A minibinder for DinB, swap by swap

The target is the damage-inducible protein DinB from Acidobacteriota, possibly a single domain of it. All structures and binding effects described here are computed rather than observed.

Target sequence: MATRQPLDVGRELLHAFEHSTRVSEHLVSVLPPQLWHAESPNKRRDIAAIVAHMQSLRRTFAKLGGARPVAPPLKAASSTPLEACRALQQSREALTKLFEGALARGEGRIKGLPRRTVNMMLYLVQHEAHHRGQICGLARDLGHRLSSDDVMRIWGWKKL

Starting design: MDDYNLDEDKTPQGKRLLDAFLAFMRSDPGTPEHDRAAREHMRLAGQYDANLAKAQYRRRQADQ

Computed backbone of the complex, before any changes:
Amino acid sequence: MATRQPLDVGRELLHAFEHSTRVSEHLVSVLPPQLWHAESPNKRRDIAAIVAHMQSLRRTFAKLGGARPVAPPLKAASSTPLEACRALQQSREALTKLFEGALARGEGRIKGLPRRTVNMMLYLVQHEAHHRGQICGLARDLGHRLSSDDVMRIWGWKKL
Amino acid sequence: MDDYNLDEDKTPQGKRLLDAFLAFMRSDPGTPEHDRAAREHMRLAGQYDANLAKAQYRRRQADQ
């Protein structure tokens, strides 16, 4: 008997959330390392600081929601892209586990978080996309364009 | 300000920004409370970003 694939909204939301956070890690991994601390031509934060901020927001909601272990912070002045990728991997895993548990238990709100479960997940997806846009724009201002393949990976048109 | 991690920033500025952010996140859209919290959050976030950018610039000048 052929089986329809039933819609599992929770599983699909979790996959989309995890994918969004992995796209940010991919972006960090493919930027030339010399850009990481390069001075912004617009007198704004550098790439390292933007990524430290992204990690800080992940950590803020992980802490508030009781996710463990708490991934390490990133220090913008001294961090490296490799350190950032590892730290982002750890915060992704902590948050993914937190949301997976809540979705599996049907929890519409996780105690401690300021928004309902799905709203929190979507806020983090939006926040990551916003800052990825800032990073790509800054890289371009510094003379670096992502490859066509990496642009496609960031947009989900090509596998990471 | 050497720590760009808002969740660990214990300065009065960092604490005010985090509090404003959470007040904005917790409030109901369409209420006067939400509108006030959103404006305060945006104002403080802009100041915080500008201060971080200045701190990075000063460190680069000191390292030269």
């Amino acid at each position: 008997m052929a089986t329809r694939q039933p819609l599992d909204v929770g599983r699909e939301l979790l996959h989309a959330f995890e994918h969004s956070t992995r796209v940010s890690e991919h972006l960090v991994s493919v930027l030339p390392p010399q850009l990481w601390h390069a001075e912004s031509p617009n007198k704004r934060r550098d790439i390292a600081a933007i990524v430290a901020h992204m990690q800080s927001l992940r950590r803020t909601f992980a802490k508030l929601g009781g996710a463990r272990p708490v991934a390490p912070p990133l220090k913008a002045a001294s961090s490296t892209p490799l350190e950032a990728c590892r730290a982002l991997q750890q915060s992704r895993e902590a948050l993914t586990k937190l949301f997976e548990g809540a979705l599996a238990r049907g929890e519409g709100r996780i105690k401690g978080l300021p928004r309902r479960t799905v709203n929190m997940m979507l806020y983090l997806v939006q926040h990551e996309a916003h800052h990825r846009g800032q990073i790509c724009g800054l890289a371009r201002d510094l003379g670096h364009r992502l490859s066509s393949d990496d642009v496609m990976r960031i947009w989900g048109w090509k596998k990471l | 300000m050497d720590d760009y991690n808002l969740d660990e920033d214990k300065t009065p500025q960092g604490k005010r920004l985090l509090d404003a952010f959470l007040a904005f996140m917790r409030s109901d859209p369409g209420t006067p409370e939400h509108d006030r919290a959103a404006r305060e959050h945006m104002r403080l976030a802009g100041q915080y970003d500008a201060n971080l950018a200045k701190a990075q610039y000063r460190r680069r000048q000191a390292d030269q």

The 64-residue starting design meets DinB with an N-terminal loop and two helices. In the loop, binder Asp7 and Glu8 face a basic patch around target Arg59. From the first helix, binder Phe21 and Met25 rest on a largely hydrophobic surface that includes target Phe61, Met120 and Tyr123. The second helix runs along the charged target loop containing Arg44, Arg45 and Asp46. A script chooses the swaps, and each candidate is built on and compared with the current lead, initially this design.

Does E8D tend to improve or spoil binding? Prediction: it tends to spoil it. Binder Glu8 forms a salt bridge with target Arg59, whereas Asp8 finds no lasting partner. Neighbouring binder Asn5 and Asp7 also lose hydrogen bonds, though Leu6 gains packing on target Leu57. Aspartate keeps the charge but is one carbon shorter, so reach probably matters here.

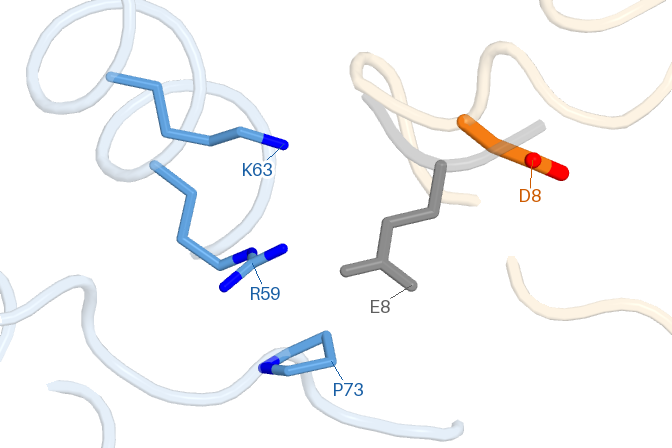
E8D beside target Arg59, Lys63 and Pro73, with the old side chain gray, the new one orange and target residues blue. These views use one predicted model apiece and draw its polar contacts as dashes; the discussion ignores those that don't recur across predictions.

How do L6Q, E8D and Q56S rate together: helpful, harmful or neutral? Prediction: very harmful. No reliable bound arrangement emerges. In the current lead, the backbone of binder Leu6 hydrogen-bonds to target Ser56, and second-helix Gln56 bonds to target Asp46, which serine may be too short to reach. E8D is unfavorable alone, but the larger loss cannot be pinned on any one swap.

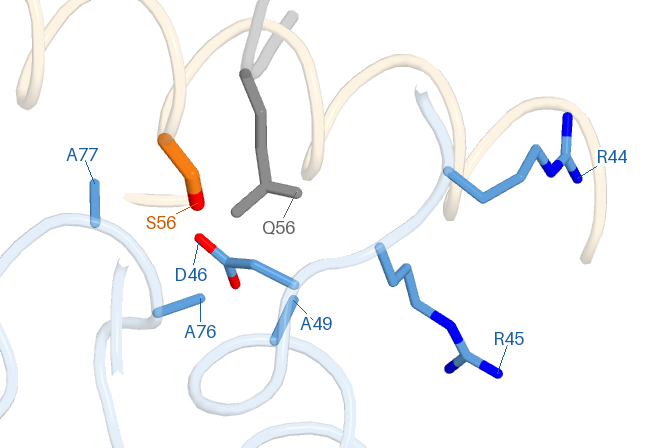
Q56S near target Arg44, Arg45, Asp46 and Ala49.

Is the effect of D7W, F21W and M25Q on affinity enhancing, neutral or detrimental? Prediction: strongly detrimental. The complex can no longer be modelled with confidence. The swaps remove binder Asp7's salt bridges to target Arg59 and Lys63, enlarge Phe21 and make Met25 polar. Any of these could upset the fit.

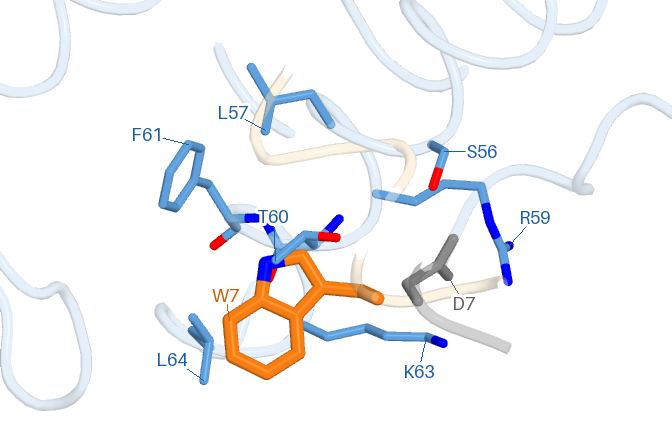
D7W laid onto the earlier design's pose, near target Ser56, Arg59, Thr60 and Lys63.

Where does F21K land relative to the current lead? Prediction: below it. Binder Phe21 packs against target Leu57, Phe61 and Tyr123, while lysine keeps only Leu57. A flexible, charged chain is probably a poor substitute for a flat ring among these aromatic neighbours.

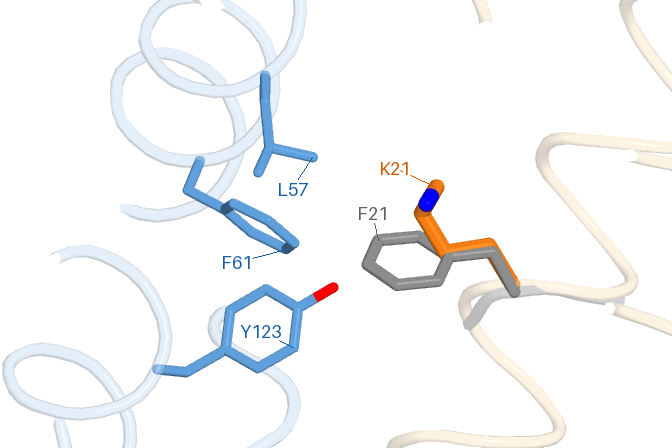
F21K with target Leu57, Phe61 and Tyr123.

Is M25I likely to improve binding or spoil it? Prediction: it spoils it badly. Binder Met25 nestles against target Pro114, Arg115, Met120 and Tyr123, and its backbone hydrogen-bonds to Arg115. With isoleucine, the binder has no dependable placement. Both residues are hydrophobic, which suggests that the site needs methionine's long, unbranched shape.

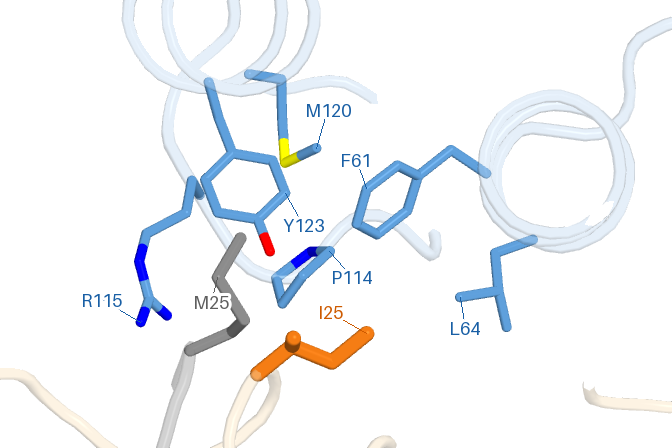
M25I among target Pro114, Arg115, Met120 and Tyr123.

Do N5I, M25D and D49E help, hurt or make no difference? Prediction: they hurt greatly. No convincing complex forms, so the fate of binder Asn5's hydrogen bond to the target Leu74 backbone is unknown, as is that of binder Asp49's salt bridge to target Arg45. Putting a charge in Met25's hydrophobic site is a plausible cause, but it is not tested separately.

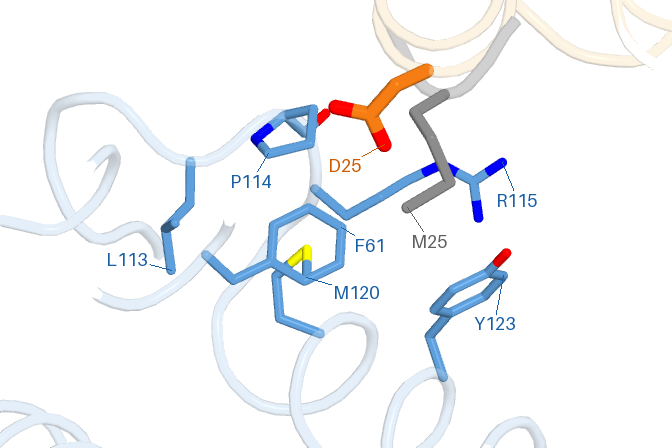
M25D laid onto the earlier design's pose, near target Phe61, Pro114, Met120 and Tyr123.

How should Q56H be classed: enhancing, neutral or detrimental? Prediction: enhancing. Binder Gln56 hydrogen-bonds to both the side chain and backbone of target Asp46. Histidine keeps only the side-chain bond, but adjacent binder Tyr57 now packs on target Lys43. The ring may seat the second helix better against this loop. Q56H enters the current lead.

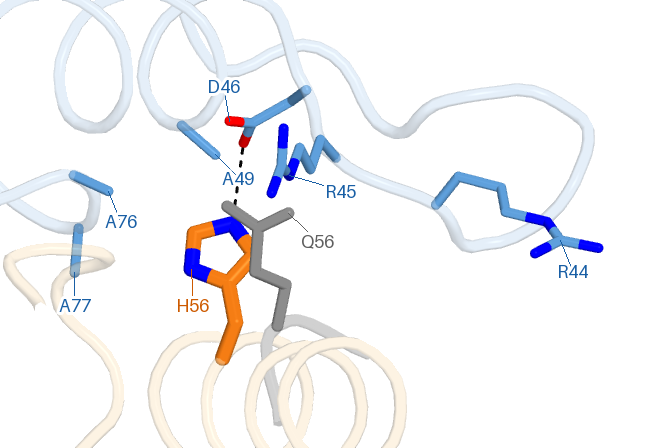
Q56H beside target Arg45, Asp46, Ala76 and Ala77.

Does Y4F come out above, below or level with the current lead? Prediction: below it. Binder Tyr4, in the N-terminal loop, packs on target Arg45 and Ala49. Phenylalanine keeps that packing and adds Ala76, so the contacts do not explain the cost of removing the hydroxyl.

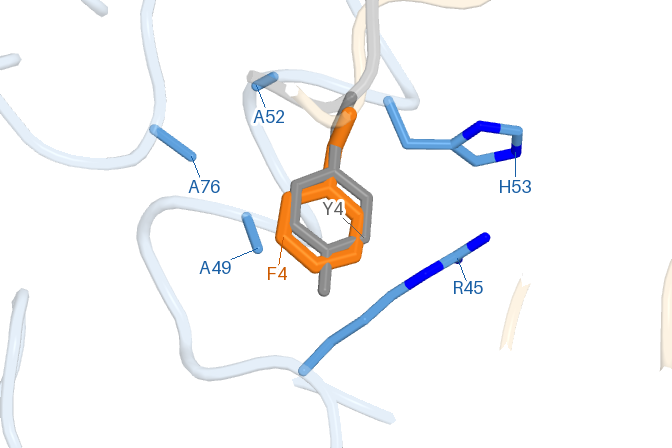
Y4F near target Arg45, Ala49 and Ala76.

Do D3Y, Y4F and H56M together tend to improve or spoil binding? Prediction: they spoil it severely. Binder Asp3 only grazes the target, and Tyr3 makes no stable contact. Binder Phe4 trades target Arg45 for Ala76, while binder Met56 replaces the hydrogen bond to target Asp46 with packing on Arg45 and Asp46. Binder Tyr57 leaves target Lys43. New contacts from binder Asp2 to the target Ala76 backbone and from binder Arg59 to target Ala77 apparently fail to compensate.

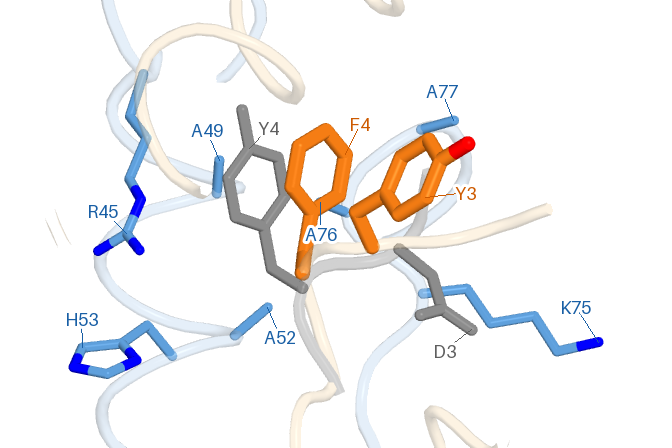
Y4F and D3Y near target Arg45, Ala49, Lys75 and Ala76.

What rating does L52Q earn: helps, hurts or neutral? Prediction: it helps. In the current lead, binder Leu52 on the second helix has no persistent target contact, and neither does its replacement. Elsewhere, the binder Asp7 backbone gains a hydrogen bond to target Lys63, binder Leu22 packs on target Pro114, and binder His56 packs on target Ala76. The benefit seems indirect, perhaps because a polar residue suits this position and lets the binder settle. L52Q is carried forward with Q56H.

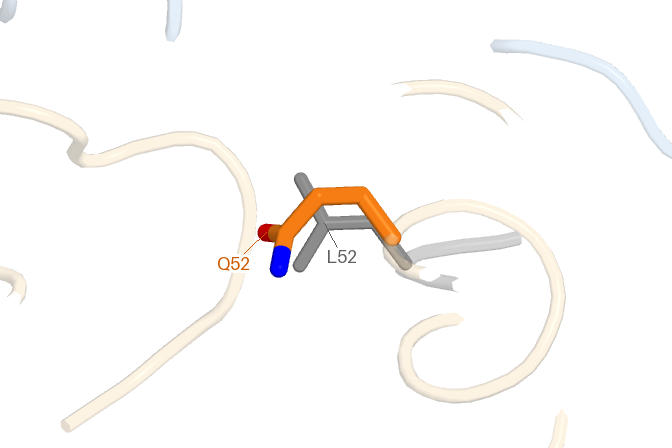
L52Q, with no target residue close enough to be drawn.

Are N5S, E8R and D49E enhancing, neutral or detrimental for affinity? Prediction: highly detrimental. The binder's position becomes uncertain. Binder Glu8 pairs with target Arg59 and Lys63 in the current lead, so arginine there would be expected to repel them. Shortening binder Asn5 and lengthening Asp49 may also contribute.

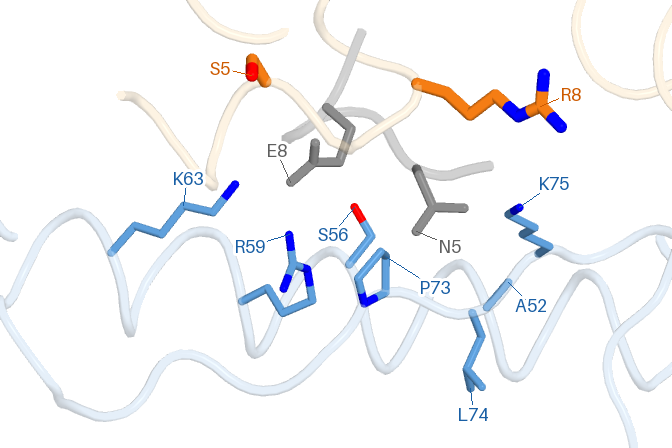
N5S and E8R laid onto the earlier design's pose, near target Arg59, Lys63 and Leu74.

Where does Y4F land against the current lead, now that it contains Gln52? Prediction: below it. Either ring packs on target Arg45 and Ala49. The lone swap is again unfavorable, with no explanation in the contacts.

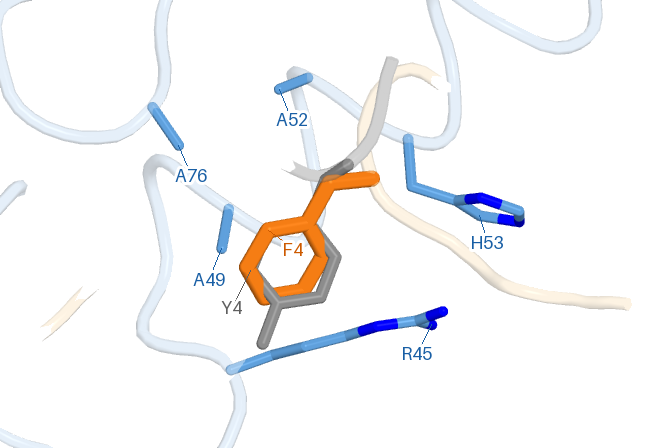
Y4F beside target Arg45, Ala49 and His53.

Would D2N, L22Q and R60L improve or spoil binding? Prediction: they spoil it heavily. No trustworthy docking results. In the current lead, binder Asp2 lies against target Lys75, binder Leu22 packs on target Leu64 and Pro114, and binder Arg60 forms a salt bridge with target Asp46. The swaps remove charges and make a hydrophobic contact polar, and their effects cannot be separated.

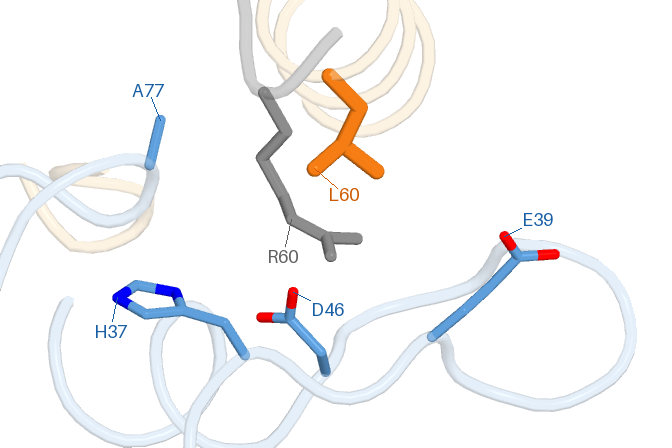
R60L laid onto the earlier design's pose, near target His37, Glu39, Asp46 and Ala77.

Does E8Y help, hurt or leave things unchanged? Prediction: it hurts a great deal. The modelled complex becomes unreliable. Tyrosine is bulky and cannot replace binder Glu8's salt bridges to target Arg59 and Lys63. Together with E8D, this suggests that the position needs both negative charge and length.

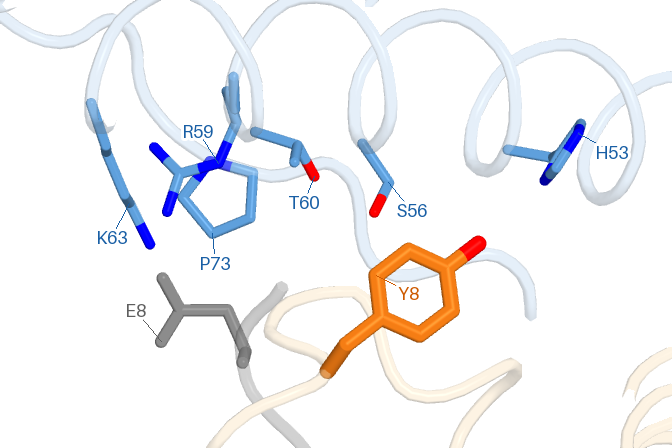
E8Y laid onto the earlier design's pose, near target Ser56, Arg59 and Lys63.

Which class fits N51D: enhancing, neutral or detrimental? Prediction: about neutral. Neither asparagine nor aspartate at this second-helix position holds on to the target, which probably explains why the added charge matters little. The current lead keeps Asn51.

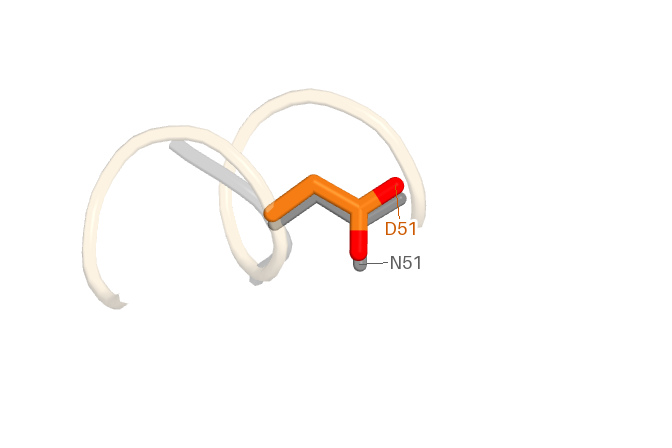
N51D, with no target residue near enough to be shown.

Where does R60Y stand relative to the current lead? Prediction: far below it. Binder Arg60 hydrogen-bonds to the backbone of target His37, packs on His37 and Ala77, and pairs with Asp46. Tyrosine retains only the His37 packing. Distant contacts also go, between the binder Asp7 backbone and target Lys63 and between binder Leu22 and target Pro114. Arginine's long, positive side chain therefore seems to steady the whole binder.

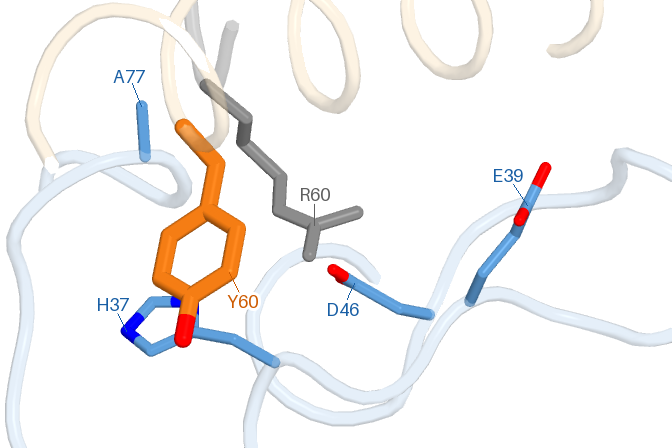
R60Y with target His37, Glu39, Asp46 and Ala77.

Does D7W alone tend to improve or spoil binding? Prediction: it spoils it drastically. Binder Asp7 hydrogen-bonds to target Ser56, packs on Thr60 and forms salt bridges with Arg59 and Lys63. With tryptophan, no credible binding arrangement is found. A large neutral ring probably cannot serve in a site that suits a compact acid.

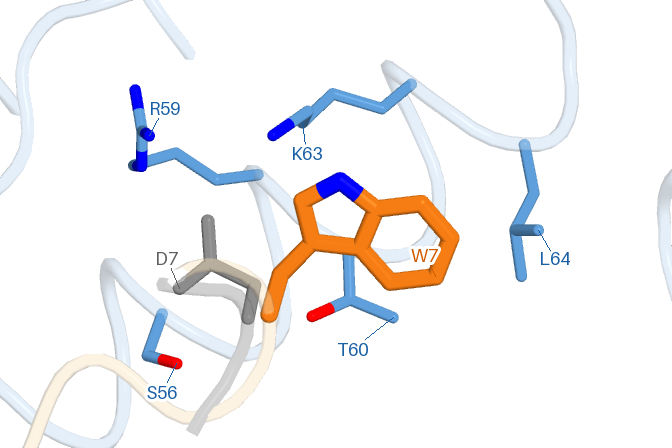
D7W near target Ser56, Arg59, Thr60 and Lys63.

How do D3Y, Y4F and H56M rate with Gln52 present: helpful, harmful or neutral? Prediction: helpful. Binder Tyr3 packs on target Ala77, where Asp3 merely brushed nearby residues, and Phe4 keeps target Arg45 and Ala49. Binder Met56 gives up histidine's contacts with target Asp46 and Ala77, and rests on Ala49 and Ala76. Binder Asp7, Asp49 and Ala53 gain packing on target Arg59, Arg45 and Arg44 respectively, while binder Leu22 leaves Pro114 and binder Arg60 leaves Ala77.

The new nonpolar surfaces may suit the target's alanines, but no single swap can take the credit. The same set fares far worse with Leu52, so its value appears to depend on that position, for reasons the contacts leave unclear. All three swaps are kept.

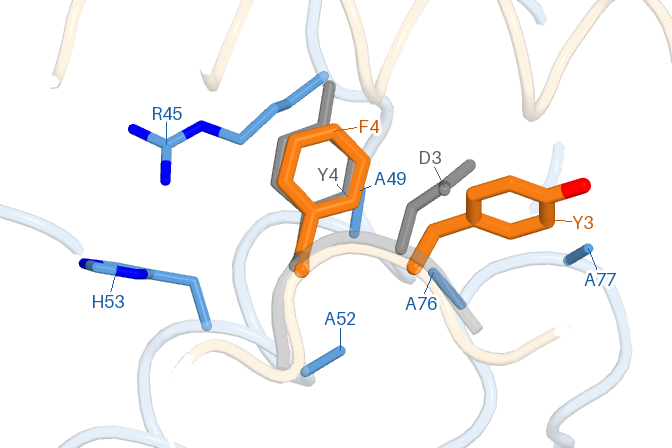
Y4F and D3Y near target Arg45, Ala49, Ala76 and Ala77.

This last candidate is the best overall. It differs from the starting design by D3Y, Y4F, L52Q and Q56M, is predicted to bind far better, and has a confidently modelled interface.

Final design: MDYFNLDEDKTPQGKRLLDAFLAFMRSDPGTPEHDRAAREHMRLAGQYDANQAKAMYRRRQADQ

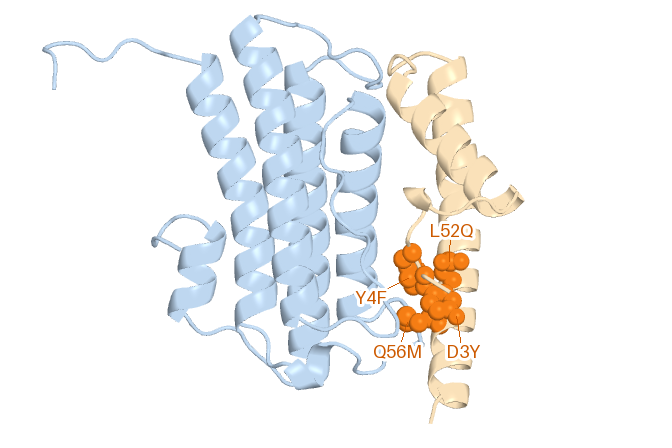
The final complex, with the target pale blue, the binder pale orange and side chains that differ from the start as orange spheres.

For this target, the predictions favor acids facing its Arg59 and Lys63: a compact aspartate at binder position 7 and the longer glutamate at 8. They favor phenylalanine at 21 and unbranched methionine at 25 on the hydrophobic surface around target Phe61 and Tyr123, and arginine at 60 to engage target His37 and Asp46. Binder Asn5, Leu22, Asp49 and Tyr57 also support the modelled interface, though none is tested alone. With glutamine at 52, the predictions favor Tyr3, Phe4 and Met56 as a set, near target Ala49, Ala76 and Ala77. They weigh against bulky rings at 7 or 8, a shorter acid at 8, positive charge at 21, branching at 25, tyrosine at 60, and Y4F on its own.